The surface that the binder covered on UPF0102 protein DCR49_06690 ran along a strand near the target's C-terminus, with a helix on one side and an aromatic-bearing loop on the other. All structures and binding outcomes described here were computed, and none was measured.

Target sequence: MVTSKTDNKKTGNMGEDIAAQFLEDKGFRIIQRNFRYSTFGEIDIIAKQNEYLVFIEVKTYKTEEFGEPFLLVNRKKQEKIRKLAQIFMLQKKITDIDCRFDVIGIKIGKGDLGNLINHIDNAF

Starting minibinder, 91 residues: MPGPEGTVHRFFIGGAEISVRERDREFNYYEIEVRVPNGTVYEFELKDGRIKLLSKPPITPENREFVKLALRVAASNVLDPEVVRRFIARL

Backbone model:
């Protein structure tokens, strides 16, 4: 099913908000959202958990079917996120911290069960 | 890269949490934990094409549908759907 560009942006914003709240509820401290570097790309959420600086990609789905598998981040996107993370750390003068790359998938629900959240820590 | 002990897939729905730990991906060996909304924790092992309930509390009627939902979510993403379907049919 193909959705309009505006609907995809609204869905993505909802998914990021859900992911951010989920991470805070799990004890993460959100450092920044939507870190952009020129036209190169964007990191959805940057957070700290314990001794890790965590770079998080959020994937949001409009489906009401919880049986569909979550799609993984392809290798090209993974490499872009790694480079963006390095740029972020250079700009913020962050050194000597372990980094981790997570993926959060969110299927937005409309029923009594709410949303399905899939959190893959250290995904790539 | 996954951690040294293998990948853990975590799913959260309806106040329930499902964790699936890959013990040996090549041999389809997984450990599953389902925490239902009332706080009861059920532990399962998928090994040799079969799921066993490892934890001592039996699956109560109150929790049965949450356990079924949790295992179906895991089947869609990690576990063998046929193995899960056979186990659910016995619940």
């Amino acid at each position: 099913m193909v959705t309009s560009k505006t609907d995809n942006k609204k869905t993505g914003n909802m998914g990021e908000d859900i992911a951010a709240q989920f991470l805070e509820d799990k004890g993460f401290r959100i450092i920044q959202r939507n870190f952009r570097y020129s036209t190169f790309g964007e990191i959805d959420i940057i957070a700290k958990q314990n001794e890790y600086l965590v770079f998080i990609e959020v994937k949001t789905y409009k489906t009401e079917e919880f049986g569909e598998p979550f799609l993984l981040v392809n290798r090209k996107k993974q490499e872009k996120i790694r480079k963006l993370a390095q740029i972020f750390m250079l700009q913020k003068k962050i050194t000597d911290i372990d980094c981790r790359f997570d993926v959060i998938g969110i299927k937005i629900g409309k029923g009594d069960l709410g949303n399905l959240i899939n959190h893959i820590d250290n995904a790539f | 890269m996954p951690g040294p002990e293998g990948t853990v897939h975590r799913f959260f729905i309806g106040g329930a949490e499902i964790s699936v730990r890959e013990r040996d991906r090549e041999f389809n060996y997984y450990e599953i934990e389902v925490r239902v909304p009332n706080g009861t924790v059920y532990e399962f092992e998928l090994k040799d094409g079969r799921i066993k309930l490892l934890s001592k509390p039996p699956i109560t009627p109150e929790n049965r549908e949450f356990v079924k939902l949790a295992l179906r979510v895991a089947a869609s993403n990690v576990l063998d759907p046929e193995v899960v379907r056979r186990f659910i049919a016995r619940l």

The binder's first strand paired with the target's, with backbone hydrogen bonds running from binder Arg10, Phe12 and the following loop's Gly14 to target His119, Ile117 and Leu113, respectively. The binder's helix lay against target Gly67, Phe70, Leu113 and Leu116. Each trial edited the best design so far, called the template, and edits were carried forward only when a variant replaced it.

Trial 1, F11R+F12V, made the design far less likely to bind, by the model. Binder Phe11 had rested against target Phe70 and Asn118, and binder Phe12 against target Phe22, Lys26 and Ile117. The variant could not be placed reliably. Trading both rings for a charged and a small side chain probably stripped nonpolar cover from both faces of the strand.

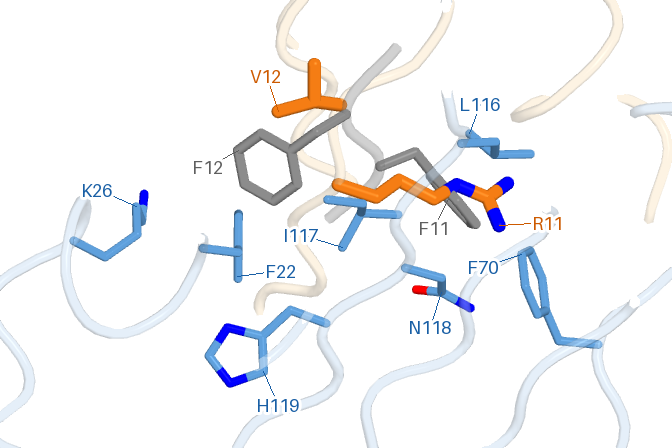
F11R+F12V laid onto the earlier pose near target Phe22, Lys26, Phe70 and Asn118, with old side chains gray, new ones orange and target residues blue. The close-ups each come from a single predicted structure, whose polar contacts are dashed; some don't hold up in repeat predictions, and the text doesn't count them.

In trial 2, G3P+I51L+S76A was more likely to bind, by the model, and became the template. Binder Pro3 met target Leu72, Ile120 and Ala123, where glycine had made no lasting contact. Binder Ala76 lay against target Gly67 as serine had, and position 51 stayed outside the interface. Proline's added surface and stiffness offered a plausible explanation, though no edit was isolated.

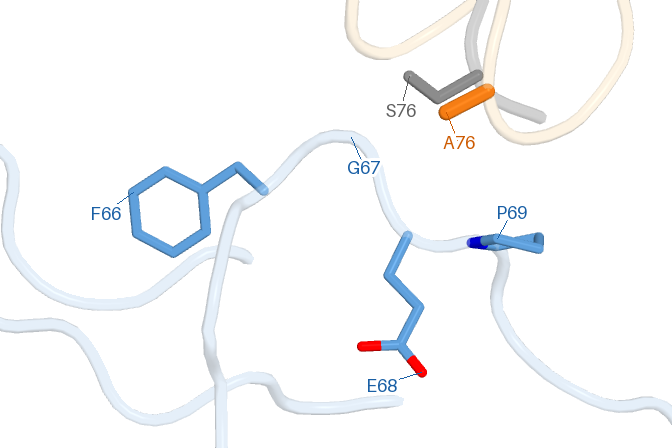
S76A beside target Phe66, Gly67, Glu68 and Pro69.

With G14E+L69E, trial 3 was predicted to be far less likely to bind. Binder Gly14 and Leu69 had both engaged target Leu113, through a backbone hydrogen bond and side-chain packing respectively. No dependable pose emerged, perhaps because acids suited this nonpolar spot poorly or because the loop needed glycine's flexibility.

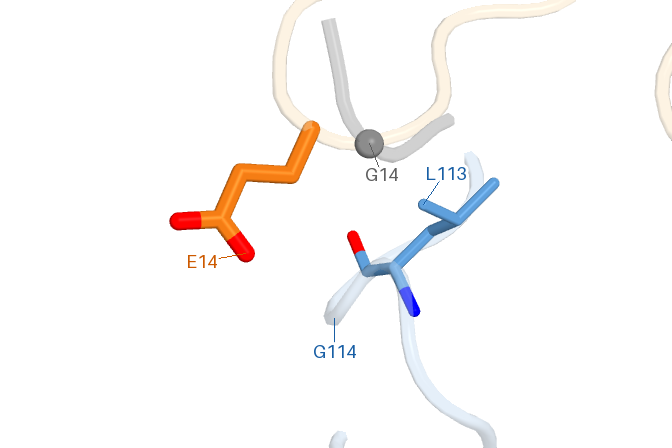
G14E beside target Leu113 and Gly114.

Trial 4 introduced H9Q+F12Y, which the model found more likely to bind, and both edits were kept. Binder Gln9 settled against target Ile120, which histidine had only grazed. Binder Tyr12 preserved the contacts with target Phe22, Lys26 and Ile117, suggesting room for a hydroxyl on the ring. Either edit could have supplied the gain.

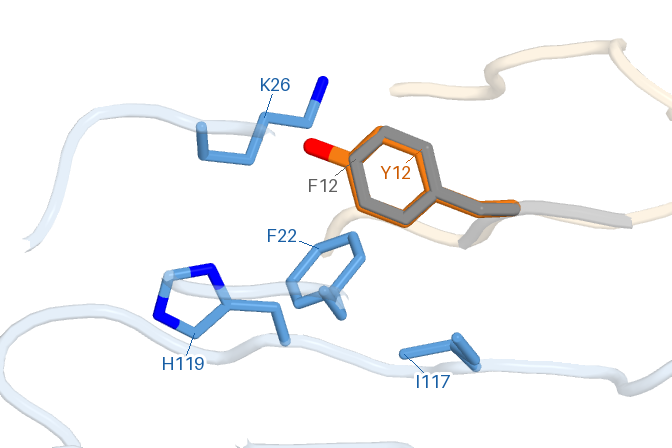
F12Y among target Phe22, Lys26, Ile117 and His119.

Q9N+V73I, in trial 5, gave a new template, more likely to bind by the model. Binder Asn9 stayed against target Ile120 and added a hydrogen bond to Asn118. Binder Ile73 touched target Leu116, though not target Phe66, which valine had also reached. Elsewhere, the binder's own Phe66 replaced its Leu69 against target Leu113, and binder Asn77 met target Pro69. The benefit may have come from the new bond or from this resettling of the helix.

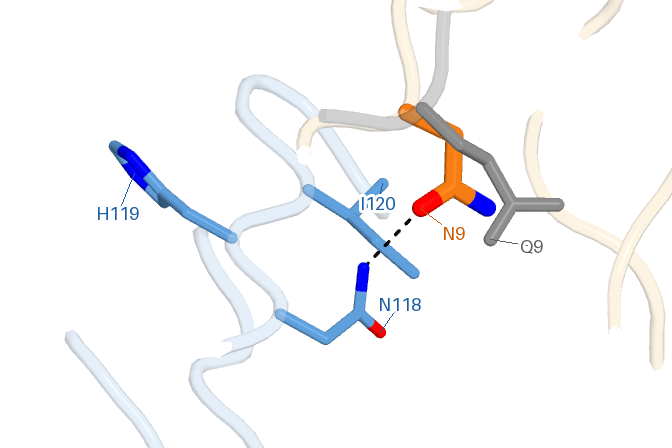
Q9N beside target Asn118, His119 and Ile120.

Trial 6 combined R10E+F11Y+F66Y and was far less likely to bind, by the model. Binder Glu10 retained the backbone bonds but exchanged arginine's salt bridge to target Asp121 for one to Lys26. Both new tyrosines kept the old packing, with binder Tyr11 also reaching target Leu116, while binder Asn77 lost its hydrogen bond to the backbone of target Phe70. The new contacts apparently did not repay the losses.

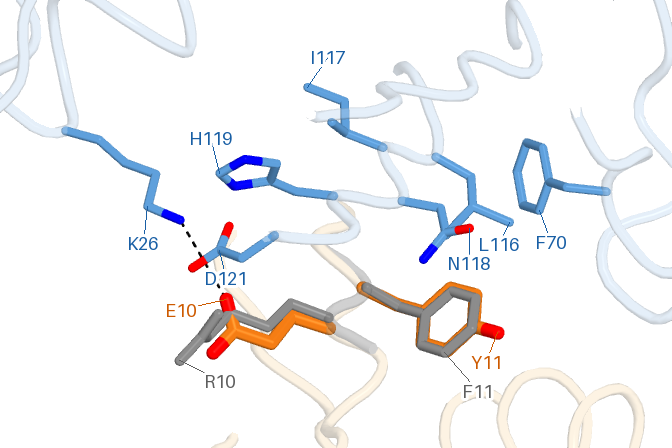
R10E+F11Y near target Lys26, Phe70, Asn118 and Asp121.

The edits of trial 7, N9Q+A16I+V36T, made binding more likely in the model and were carried forward. Binder Gln9 still lay against target Ile120 but gave up the bond to Asn118, and binder Phe66 left target Leu113. Binder positions 16 and 36 had no persistent target contact before or after. The contacts did not explain this gain.

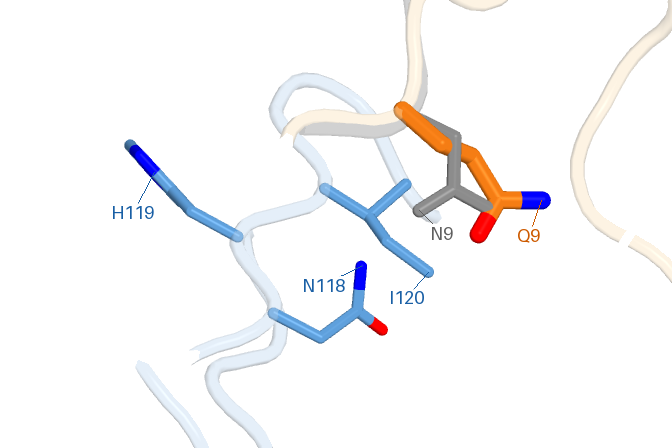
N9Q beside target Asn118, His119 and Ile120.

Trial 8, V8I+E17D+N77H, came out less likely to bind, by the model. Binder His77 leaned on target Pro69 instead of bonding to the Phe70 backbone, and binder Phe11, Ile13 and Ala76 parted from target Phe70, Phe66 and Gly67, respectively. Position 8 remained peripheral. A new salt bridge from binder Asp17 to target Lys26 seemed too little to offset the looser hold on the target loop.

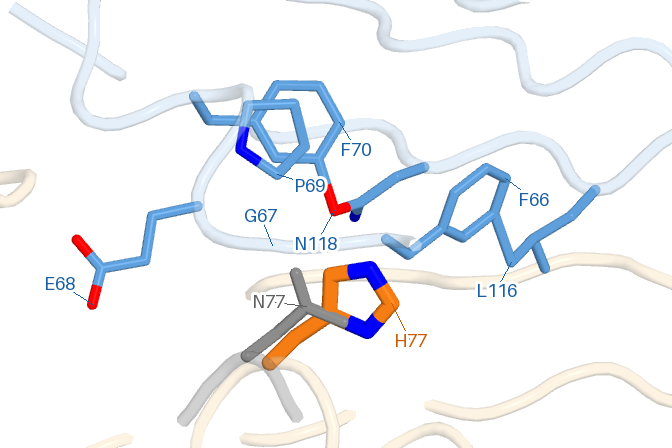
N77H near target Phe66, Pro69 and Phe70.

For V8I+Y12P+I13E, trial 9, the model made binding far less likely and found no trustworthy pose. Binder Tyr12 had covered target Phe22 and Lys26, while binder Ile13 had nestled among target Phe66, Leu113, Asn115 and Leu116. Proline lacks the amide hydrogen used in strand pairing, and glutamate would bring charge into a largely nonpolar site, so either could have undone the interface.

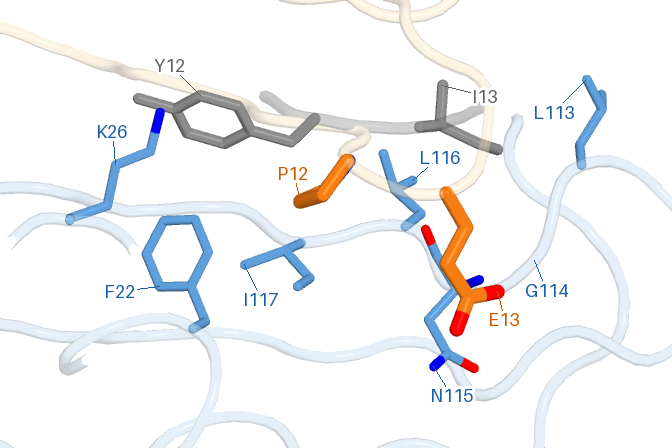
Y12P+I13E laid onto the earlier pose near target Phe22, Leu113, Leu116 and Ile117.

In trial 10, P4A+V8L+Y12W left the design less likely to bind, by the model. Binder Trp12 kept tyrosine's contacts and added packing with target Ile117 and His119, while Leu8 stayed at the binder's fringe. However, binder positions 1, 3 and 4 came away from target Arg75, Ile120 and Ala123. Release of the N-terminal segment may have outweighed anything the larger ring offered.

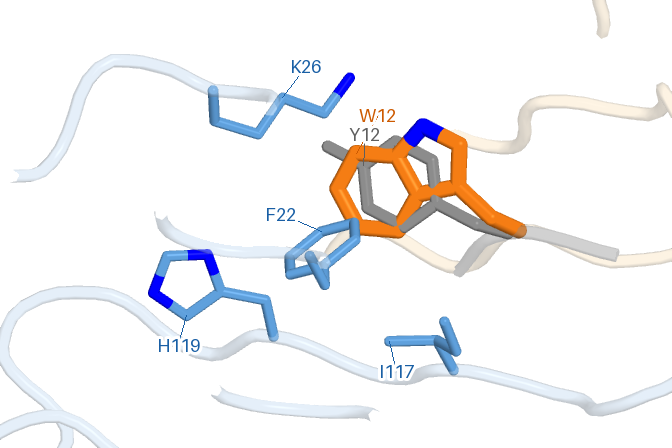
Y12W among target Phe22, Lys26, Ile117 and His119.

Trial 11 tested F11L+A76N, and the modelled design was less likely to bind. Binder Leu11 touched target Leu116 and Asn118 but no longer Phe70, and binder Asn76 only brushed target Gly67 and Glu68. Binder Asn77 also lost its bond to target Phe70. Despite new contacts elsewhere, including a hydrogen bond from binder Gln9 to target Asn118, the fit against the loop appeared poorer.

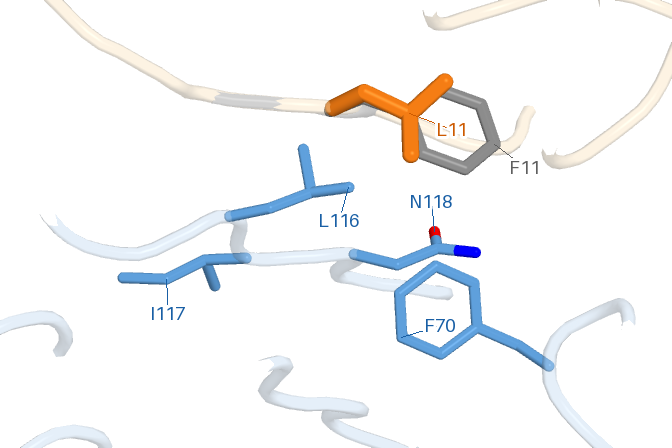
F11L near target Phe70, Leu116 and Asn118.

P2I+Y12E+A76M made trial 12 far less likely to bind, by the model. Binder Glu12 still touched target Phe22 and formed a salt bridge with Lys26, and binder Met76 remained on target Gly67. Binder Ile2 scarcely reached target Leu72, where proline had packed, and binder Met1 left target Arg75. The charge pair may have been a poor substitute for a ring, although the other edits could also have been responsible.

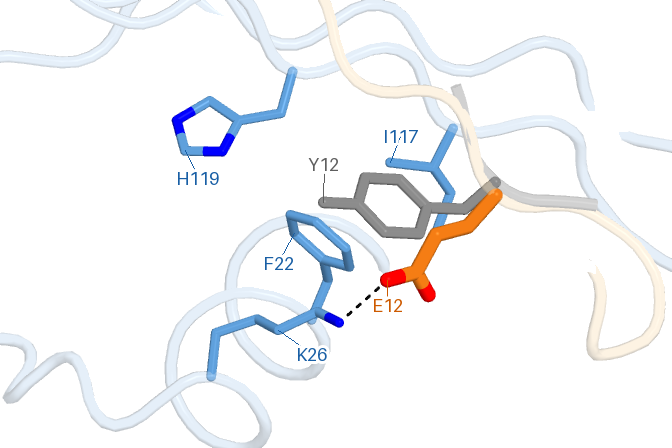
Y12E beside target Phe22, Lys26 and Ile117.

Trial 13 brought P3Q+E17S+I73L, with binding predicted to be far less likely. Binder positions 3 and 1 lost target Ile120 and Arg75, and binder Ser17 gave up a marginal contact with target Lys26. Binder Leu73 met target Leu116 just as isoleucine had. The visible losses pointed toward the N-terminus, without excluding an effect of leucine's different shape.

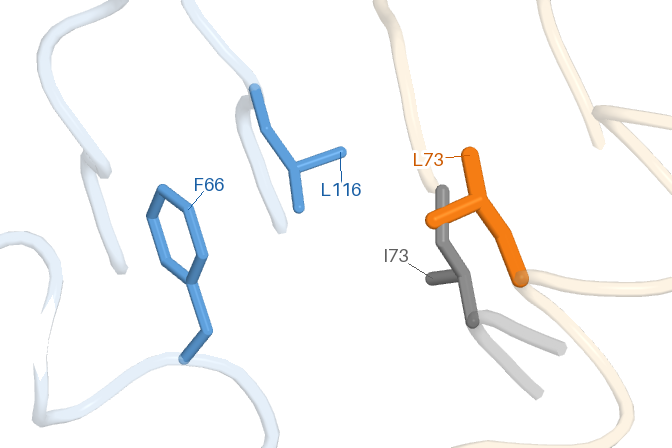
I73L beside target Phe66 and Leu116.

After V8L+F11Y in trial 14, the design was less likely to bind, by the model. Binder Leu8 remained marginal, and binder Tyr11 kept target Phe70 and Asn118 while adding Leu116. Binder Pro3 left target Ile120, and the bond from binder Asn77 to target Phe70 disappeared, as in trial 6. That recurrence suggested that the added hydroxyl disturbed its neighbourhood.

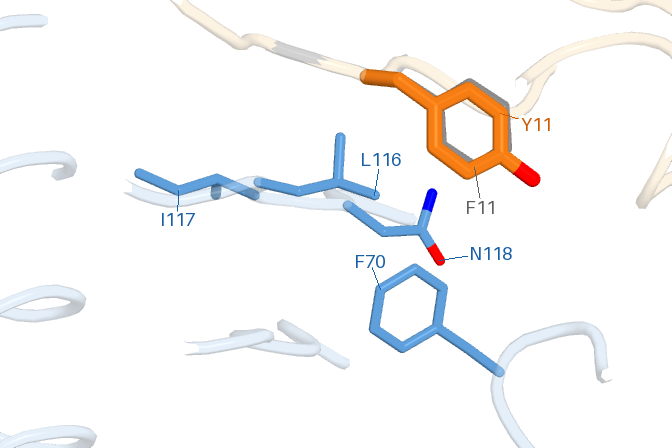
F11Y near target Phe70, Leu116 and Asn118.

Trial 15, F11V+L69M, was far less likely to bind in the model. Binder Val11 touched target Leu116 and Asn118 but lost Phe70, and binder Ile13 lost target Phe66, among other shifts. Binder Met69 skimmed target Leu113 as leucine had. Valine was probably too short to fill the ring's place.

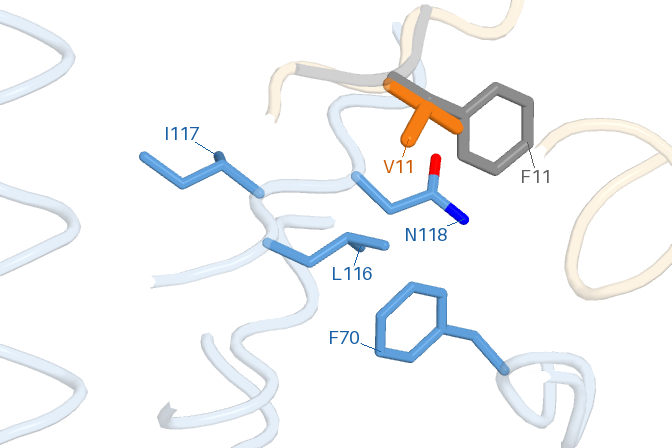
F11V near target Phe70, Leu116 and Asn118.

With G14Y+N77R in trial 16, the model rated the design far less likely to bind. Binder Tyr14 lay against target Leu113 and Gly114 without glycine's backbone bond. Binder Arg77 formed a salt bridge with target Glu68 in place of the bond to Phe70, and the binder's N-terminus loosened. Hydrogen bonds to the target backbone demand close geometry, which these bulkier residues presumably upset.

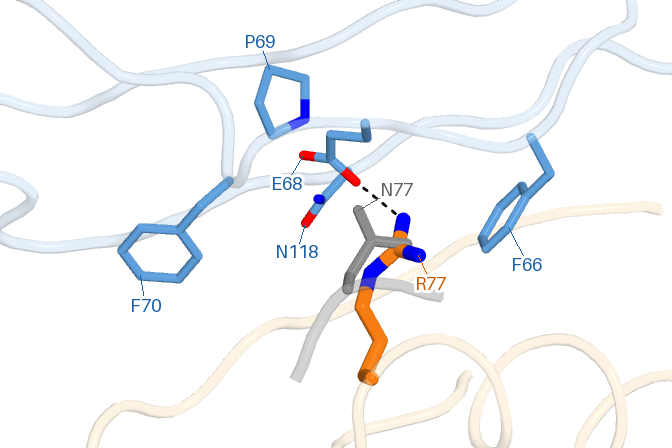
N77R near target Glu68, Pro69 and Phe70.

Trial 17 paired F11I+A76T and was less likely to bind, by the model. Like leucine and valine, binder Ile11 reached target Leu116 and Asn118 but missed Phe70. Binder Thr76 and Gln9 gained hydrogen bonds to target Gly67 and Asn118, while binder Asn77 and Arg10 lost theirs to target Phe70 and Asn118. An aliphatic side chain again seemed an incomplete replacement for the ring.

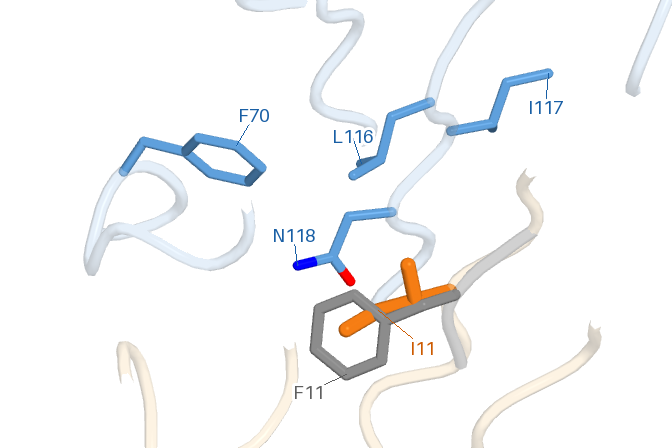
F11I near target Phe70, Leu116 and Asn118.

R10I+A76S, trial 18, made predicted binding far less likely. Binder Ile10 maintained the backbone bonds but could not form the salt bridge to target Asp121. Binder Ser76 stayed on target Gly67, and binder Pro3 left target Ile120. Together with trial 6, this suggested that the salt bridge mattered, although reversing the earlier S76A edit may have contributed.

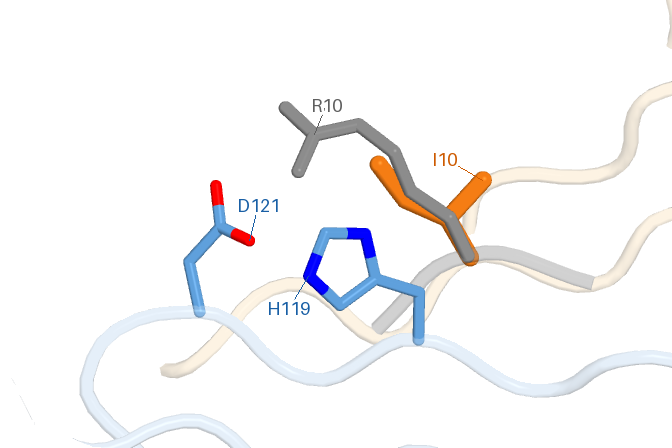
R10I beside target His119 and Asp121.

In trial 19, I73D+A76G was far less likely to bind, by the model. Binder Asp73 hardly met target Leu116, and binder Gly76 no longer held against target Gly67. Binder Phe11 and Ile13 lost target Phe70 and Phe66, though some packing appeared nearby. Adding charge and removing nonpolar surface probably unseated the helix from the target loop.

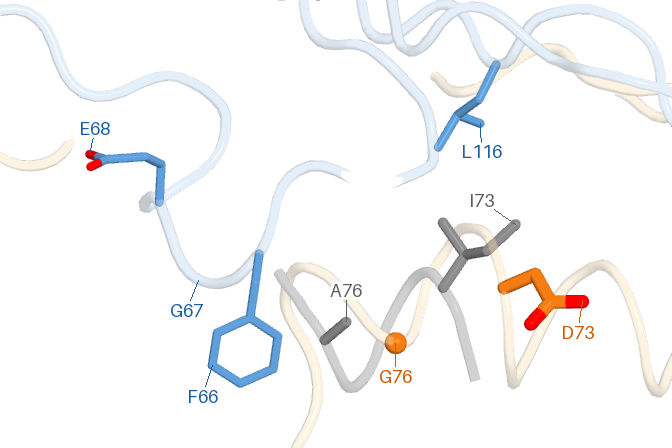
I73D+A76G near target Phe66, Gly67 and Leu116.

The best design overall was the template from trial 7, carrying G3P+H9Q+F12Y+A16I+V36T+I51L+V73I+S76A. By the model, it was far more likely to bind than the starting design, and its interface was predicted with confidence.

Final sequence: MPPPEGTVQRFYIGGIEISVRERDREFNYYEIEVRTPNGTVYEFELKDGRLKLLSKPPITPENREFVKLALRIAAANVLDPEVVRRFIARL

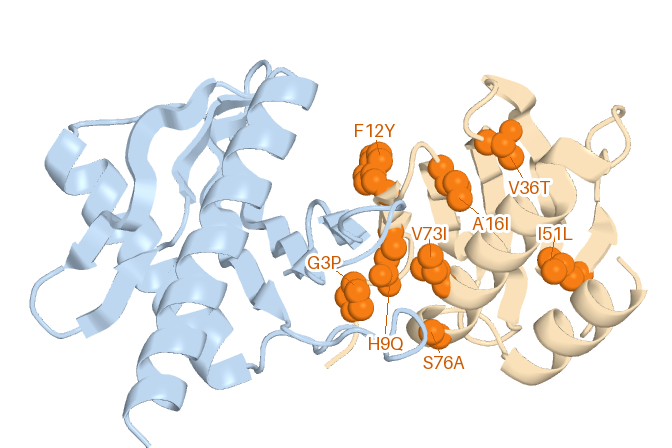
The whole final complex, with the target pale blue, the binder pale orange and side chains that differ from the start as orange spheres.

Because the edits always came in groups, the preferences at single positions remained inferences. The predictions favored a binder strand paired with target Ile117 through His119 and followed by Gly14, bonded to target Leu113. Along that strand they favored arginine at position 10 for target Asp121, phenylalanine at 11 for target Phe70, tyrosine or phenylalanine at 12 for target Phe22 and Lys26, and nonpolar isoleucine at 13 for target Phe66, Leu113 and Leu116. Position 9 accepted glutamine or asparagine against target Ile120.

Around the strand, they favored a proline-rich N-terminus over target Leu72, Ile120 and Ala123, and a helix presenting nonpolar Ile73 to target Leu116, small Ala76 to target Gly67 and the Asn77 amide to the backbone of target Phe70. They disfavored designs that removed the strand's aromatic rings, put proline in it, placed acids against the target's leucines or enlarged positions 14 and 77. New salt bridges to target Lys26 or Glu68 never raised the predicted likelihood of binding when established contacts were lost alongside them.